Biochemist: The target is nucleoredoxin-like protein 2 from Limulus polyphemus: MELIKETKLIKRDKSEVEAKEFLRNKDLVGFFFGNRSCPWCLGFTSYLDDIYLKLQKQGASFEVVLISSDDKEEAMFGYMDQMEIGWPAIPFNSDVRQKLIQLYDVQAIPALIVVKKDGTVVTKDGVEELEEKEVEAFSEWSR

The starting nanobody is: EVQLVESGGGVVQPGGSLRLSCVASRITKKIILMAWYRQTPGNQRDWLATITLNGRPVYADSVKGRFTVSRDNAKNTVYLQMNSLRPEDTALYYCRDFRSDYWGQGTLVTVSS

In silico complex, binder last:
Amino acid sequence: MELIKETKLIKRDKSEVEAKEFLRNKDLVGFFFGNRSCPWCLGFTSYLDDIYLKLQKQGASFEVVLISSDDKEEAMFGYMDQMEIGWPAIPFNSDVRQKLIQLYDVQAIPALIVVKKDGTVVTKDGVEELEEKEVEAFSEWSR
Amino acid sequence: EVQLVESGGGVVQPGGSLRLSCVASRITKKIILMAWYRQTPGNQRDWLATITLNGRPVYADSVKGRFTVSRDNAKNTVYLQMNSLRPEDTALYYCRDFRSDYWGQGTLVTVSS
């Protein structure tokens, strides 16, 4: 969380928001790692967004941030546009992208790292847990 | 271990249609993500489409608008509806789940002019 608090987040419409304001009073944050050239990332992004929207309708205190490993900025925005996601990304030119990959030892994509607002890691296996438990994964993460 | 079997391939004229099926058996866990691929001789397998458990599809640009992926979870079956077929769609077609590390034999589609 300290790595992200001082950065801006960028939405698919290229508007910006301060990470600390976007995440203010959120109990859980999901860091989703993926890129446009990974078909499984595309499919899982669609699935994650379905779960996220359902959780938002239920009033869940959960936000998702994209960490793109795309090679070009236009590929990152192309990914966000293609998938029509409403959750923001770490800016393409920010060194925070690489720092988060290193911090969580992300070796394969798609990956979903779920943390509490204080930075405590709840799980590094969020993809697998959503596959197995769907929306109920959130209830287990919230304990 | 899950087994995936493709079927429904055949010979069709340009502009024609085919519907492929991918039947899953020996399932121990829900299959969240399923994908269709195709391969021509001497080339790598090309991704065509992915479908989620909830039926939300994603398509490669090369087939968008012509191919439709769907699934019937009660039958553990994923379908690929192929319309407006072209000679370049001639290939061996495969399905695959997210966790699979094997390729089946596929089903052959031939579009002859």

Structural biologist: However plausible they seem, the structures and binding effects here are all predicted, not measured.

Biochemist: The first trial changes the binder's K to D at position 30, T to Q at position 52 and N to S at position 54. Can this variant out-bind the starting design?

Structural biologist: No, it is predicted to fall far short. Originally, binder K30 forms a salt bridge with target E134, and binder T52 rests against target S46 and Y47. An aspartate might repel that glutamate, and glutamine might crowd the helix, but the variant cannot be placed reliably, so both ideas are guesses.

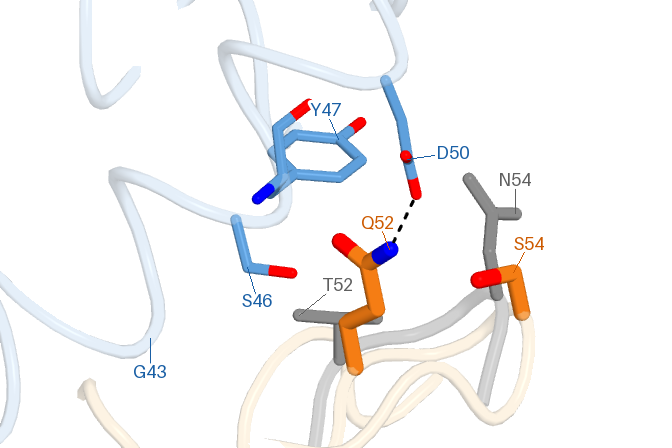
T to Q at position 52 and N to S at position 54 near target S46, Y47 and D50, with old side chains gray, new ones orange and target residues blue. Here and below, any dashes link polar atoms that lie close in one sampled model; the discussion ignores those that don't recur across predictions.

Biochemist: Back on the starting design, how would you describe the impact of F to Y at position 98?

Structural biologist: Negligible, the predictions suggest, so phenylalanine stays. In the binder's CDR3 loop, it lies against target W40, P110, V127 and E131. Tyrosine keeps all but V127, so the site seems to tolerate an added hydroxyl.

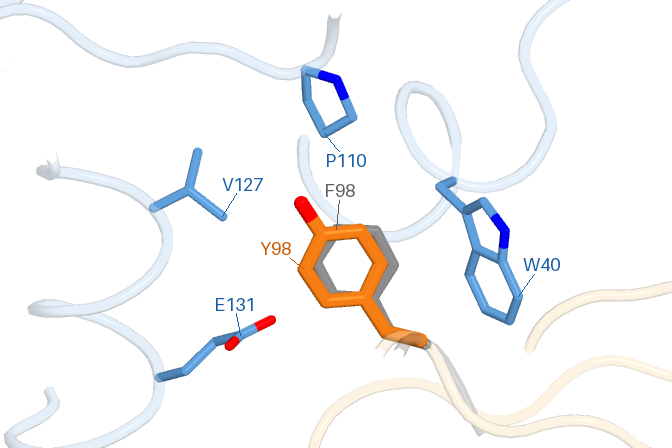
F to Y at position 98, with target W40, P110, V127 and E131.

Biochemist: Does F to V at position 98 do anything to binding at all?

Structural biologist: Yes, it weakens predicted binding and is dropped. Valine reaches only target W40, which also loses its contact with binder A35. A short, branched side chain probably cannot cover the surface that a ring spans.

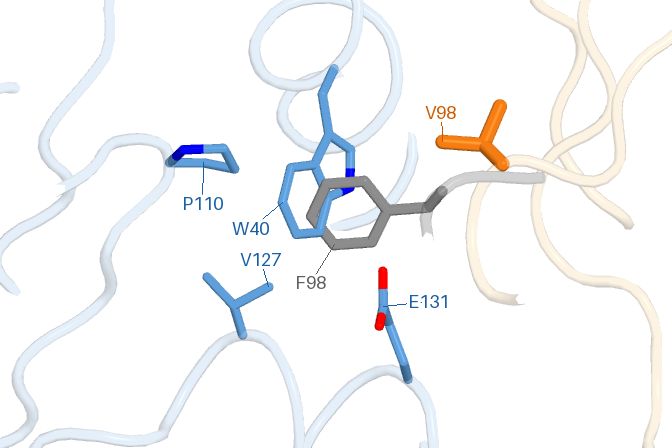
F to V at position 98, with target W40, P110, V127 and E131.

Biochemist: Do T to M at position 28, I to N at position 31 and T to V at position 50 strengthen or weaken the complex?

Structural biologist: They strengthen the modelled complex, giving the best design so far. In CDR2, valine keeps threonine's contact with target G43 and adds P39, plausibly because a methyl suits that nonpolar patch better than a hydroxyl. Binder positions 28 and 31 make no lasting contact before or after, while L53 replaces I32 against target Y47 and E131. No single mutation can take the credit.

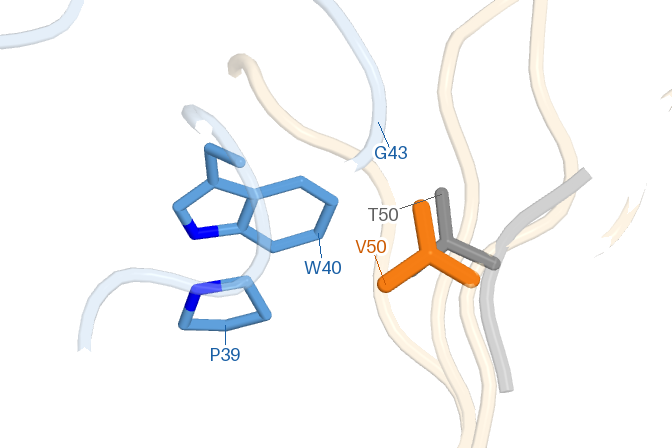
T to V at position 50, with target P39, W40 and G43.

Biochemist: Can a variant with R to Y at position 96, D to E at position 97 and R to N at position 99 out-bind that design?

Structural biologist: No, its predicted binding falls short, so all three are discarded. Binder R99 forms a salt bridge with target E131, which neutral asparagine only grazes. Positions 96 and 97 lose their faint contact with target W40. The missing charge is a reasonable suspect, though it isn't isolated.

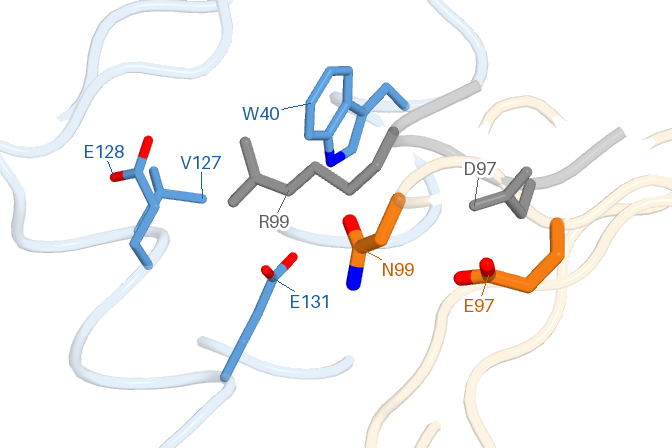
R to N at position 99 and D to E at position 97, with target W40, E128 and E131.

Biochemist: What is the impact of L to M at position 33?

Structural biologist: Most likely positive for modelled binding, and this becomes the best design so far. Here the CDR1 leucine touches target W40 and G43, while methionine also reaches F44. Its flexible, unbranched chain may fit better against those aromatic rings.

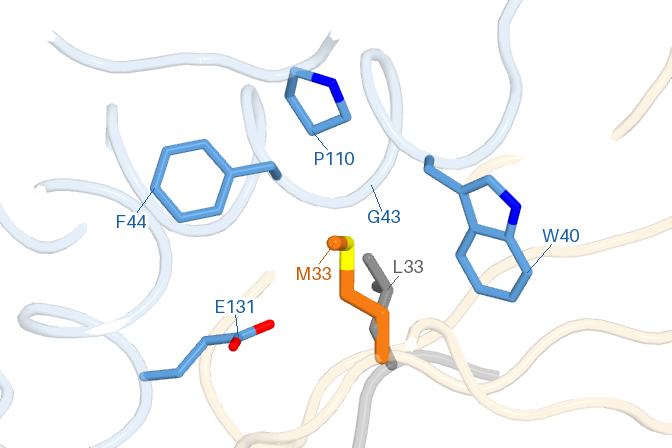
L to M at position 33, with target W40, G43 and F44.

Biochemist: Does pairing R to H at position 56 with F to Y at position 98 do anything?

Structural biologist: Not really, the pair is predicted to be neutral and isn't kept. Histidine retains the hydrogen bond from the binder's backbone to target S46, but loses arginine's bond to the backbone of target M83. Either ring at position 98 meets target W40 and P110, which may explain why little changes.

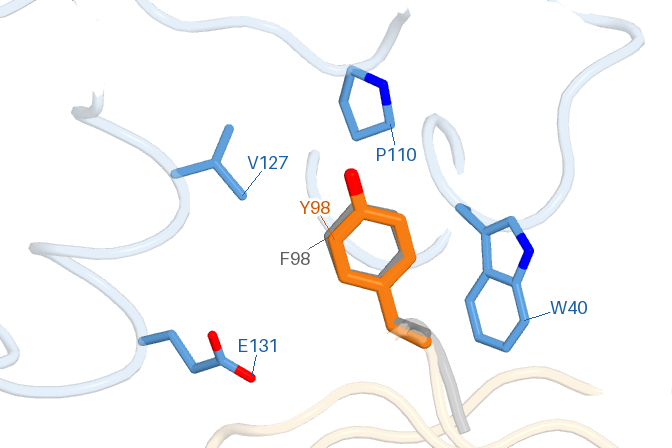
F to Y at position 98, with target W40 and P110.

Biochemist: Do K to S at position 29 and G to R at position 55 strengthen or weaken the complex?

Structural biologist: They weaken it in the prediction, so neither is adopted. Serine gives up binder K29's salt bridge with target E132. Glycine only skims target S46 and Y47, and arginine only skims D50, so there seems to be little compensation.

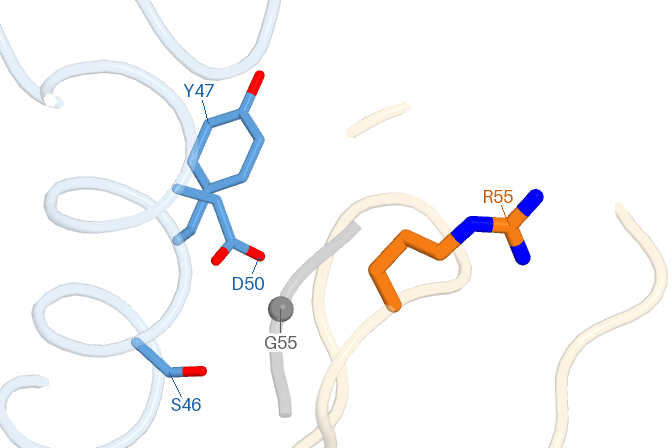
G to R at position 55, with target S46, Y47 and D50.

Biochemist: Take N to P at position 54, R to S at position 96 and F to L at position 98. Can that out-bind the best design so far?

Structural biologist: No, it is computed to fall well short. Proline still touches target Y47 and adds D50, but loses asparagine's hydrogen bond to E134. Binder positions 96 and 35 let go of target W40, and leucine misses target P110. These losses may well add up.

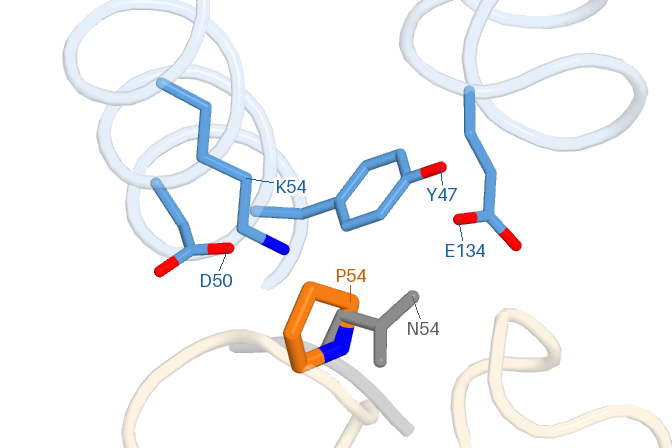
N to P at position 54, with target Y47, D50 and E134.

Biochemist: How would you describe the impact of N to I at position 31, M to L at position 33 and V to T at position 50?

Structural biologist: Strongly negative, by prediction, so these reversions are dropped. By now binder N31 lies against target Y47 and E131 and hydrogen-bonds to E134, whereas isoleucine finds no stable partner. Threonine loses target P39. Leucine touches the same residues as methionine here, so the contacts don't reveal its share.

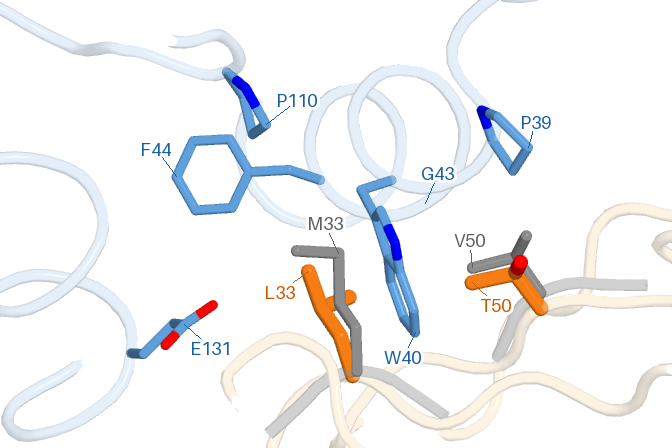
M to L at position 33 and V to T at position 50, with target P39, W40, G43 and F44.

Biochemist: Does M to H at position 33 affect binding at all?

Structural biologist: Yes, it greatly weakens expected binding, so methionine stays. Histidine abandons target W40, G43 and F44 and merely brushes E131. Binder A35 also loses target W40, and binder F98 loses target P110. A rigid, polar ring probably suits this hydrophobic patch poorly.

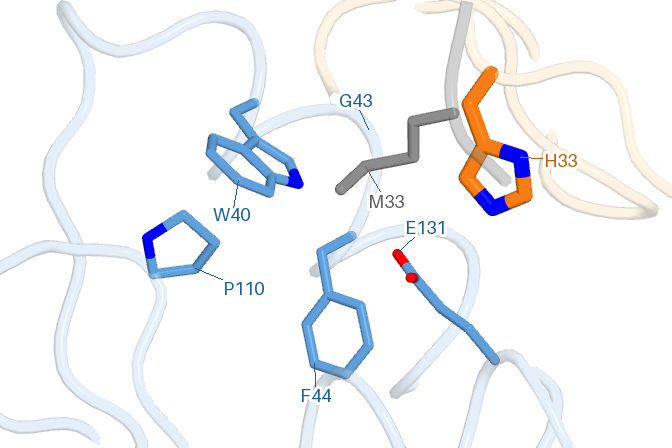
M to H at position 33, with target W40, G43, F44 and E131.

Biochemist: Do G to R at position 55 and F to Y at position 98 together strengthen or weaken the complex?

Structural biologist: They strengthen the predicted complex, making this the best design so far. Where glycine hardly engaged, arginine now forms a salt bridge with target D50, despite the positive target K54 nearby. Tyrosine keeps target W40 and P110, and binder N31 gains a hydrogen bond to target Y47. Both mutations have appeared before without a gain, so the benefit may depend on context.

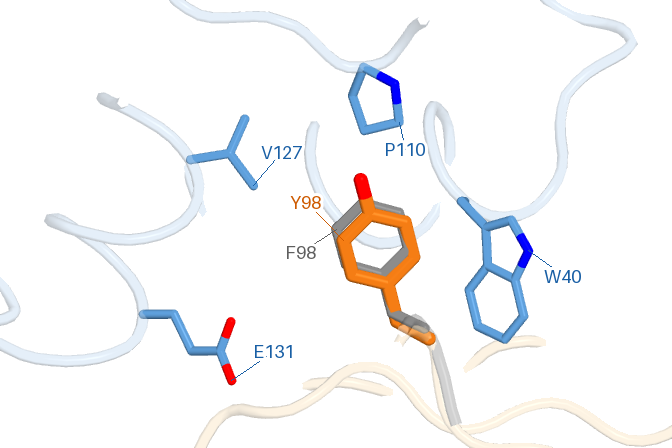
F to Y at position 98, with target W40, P110, V127 and E131.

Biochemist: Can the variant with T to V at position 52 out-bind that one?

Structural biologist: No, it is predicted to fall short, so threonine stays. Both residues rest on target Y47, but only threonine hydrogen-bonds to the backbone of target G43. Their shapes are so similar that the hydroxyl probably makes the difference.

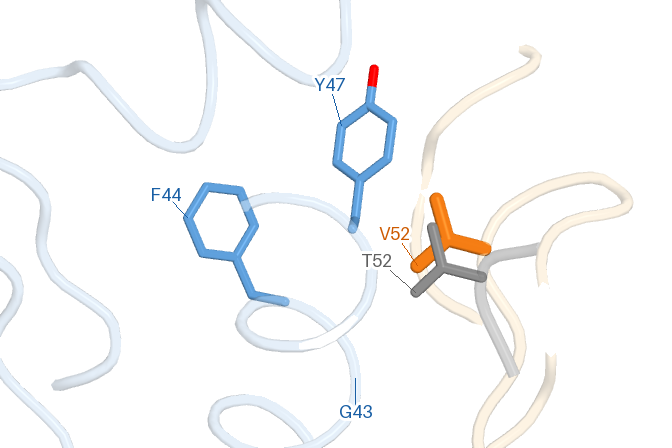
T to V at position 52, with target G43, F44 and Y47.

Biochemist: What impact do M to L at position 33 and Y to R at position 59 have?

Structural biologist: A very negative one on computed binding, so both are discarded. Leucine keeps target W40, G43 and F44, and position 59 loses only a glancing contact with target Q82. Elsewhere, binder R55 loses its salt bridge with target D50. That may contribute, but the contacts don't fully explain so large a drop.

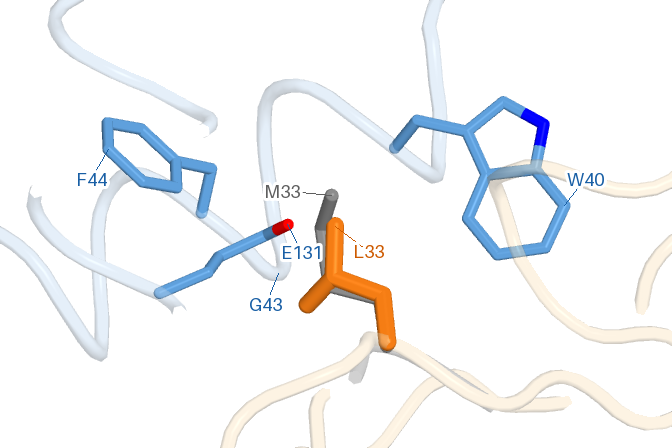
M to L at position 33, with target W40, G43 and F44.

Biochemist: Do K to S at position 29, I to T at position 32 and R to H at position 56 do anything to binding?

Structural biologist: Yes, they are expected to weaken it. Serine forfeits the salt bridge with target E132, while position 32 stays marginal. Histidine loses arginine's hydrogen bonds to target S46 and M83 and its salt bridge with D49. Removing positive partners from two acidic residues is a plausible cause.

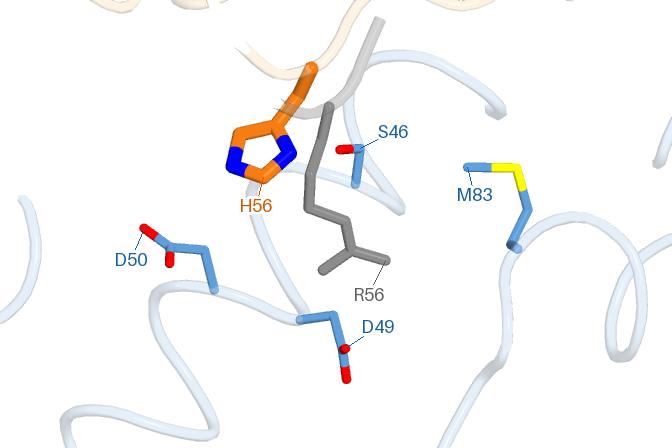
R to H at position 56, with target S46, D49, D50 and M83.

Biochemist: Which design is best overall?

Structural biologist: The one combining T to M at position 28, I to N at position 31, L to M at position 33, T to V at position 50, G to R at position 55 and F to Y at position 98. It has a confidently modelled interface and is predicted to bind far better than the starting design: EVQLVESGGGVVQPGGSLRLSCVASRIMKKNIMMAWYRQTPGNQRDWLAVITLNRRPVYADSVKGRFTVSRDNAKNTVYLQMNSLRPEDTALYYCRDYRSDYWGQGTLVTVSS

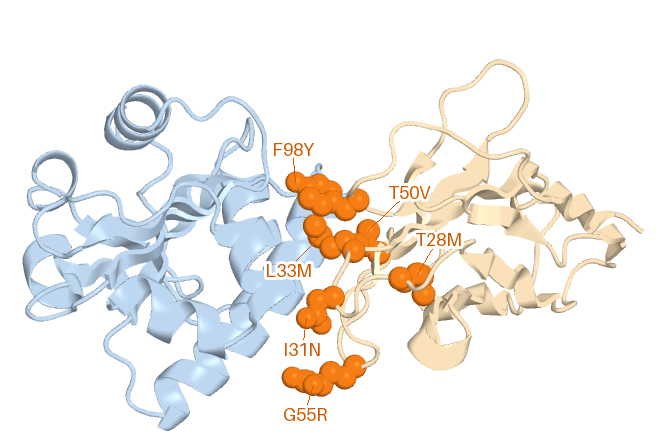
The whole final complex, with the target pale blue, the binder pale orange and side chains that differ from the start as orange spheres.

Biochemist: So what does this target want from a binder?

Structural biologist: The predictions favor nonpolar cover over target P39, W40, G43, F44 and P110. On the binder, that means methionine at 33, phenylalanine or tyrosine at 98 and probably valine at 50. Binder A35, W47 and V58 add packing, though they are never varied.

Beside that patch, they favor small hydrogen-bonding side chains: threonine at 52 for the backbone of target G43, and probably asparagine at 31 for target Y47 and E134. Around the edge, binder K29, K30, R55, R56 and R99 pair with target E132, E134, D50, D49 and E131, respectively, although support for those charges comes only from combined mutations.

The predictions argue against histidine or a return to leucine at binder position 33, valine at 98, losing the hydroxyl at 52, and stripping positive charges from the edge of the interface.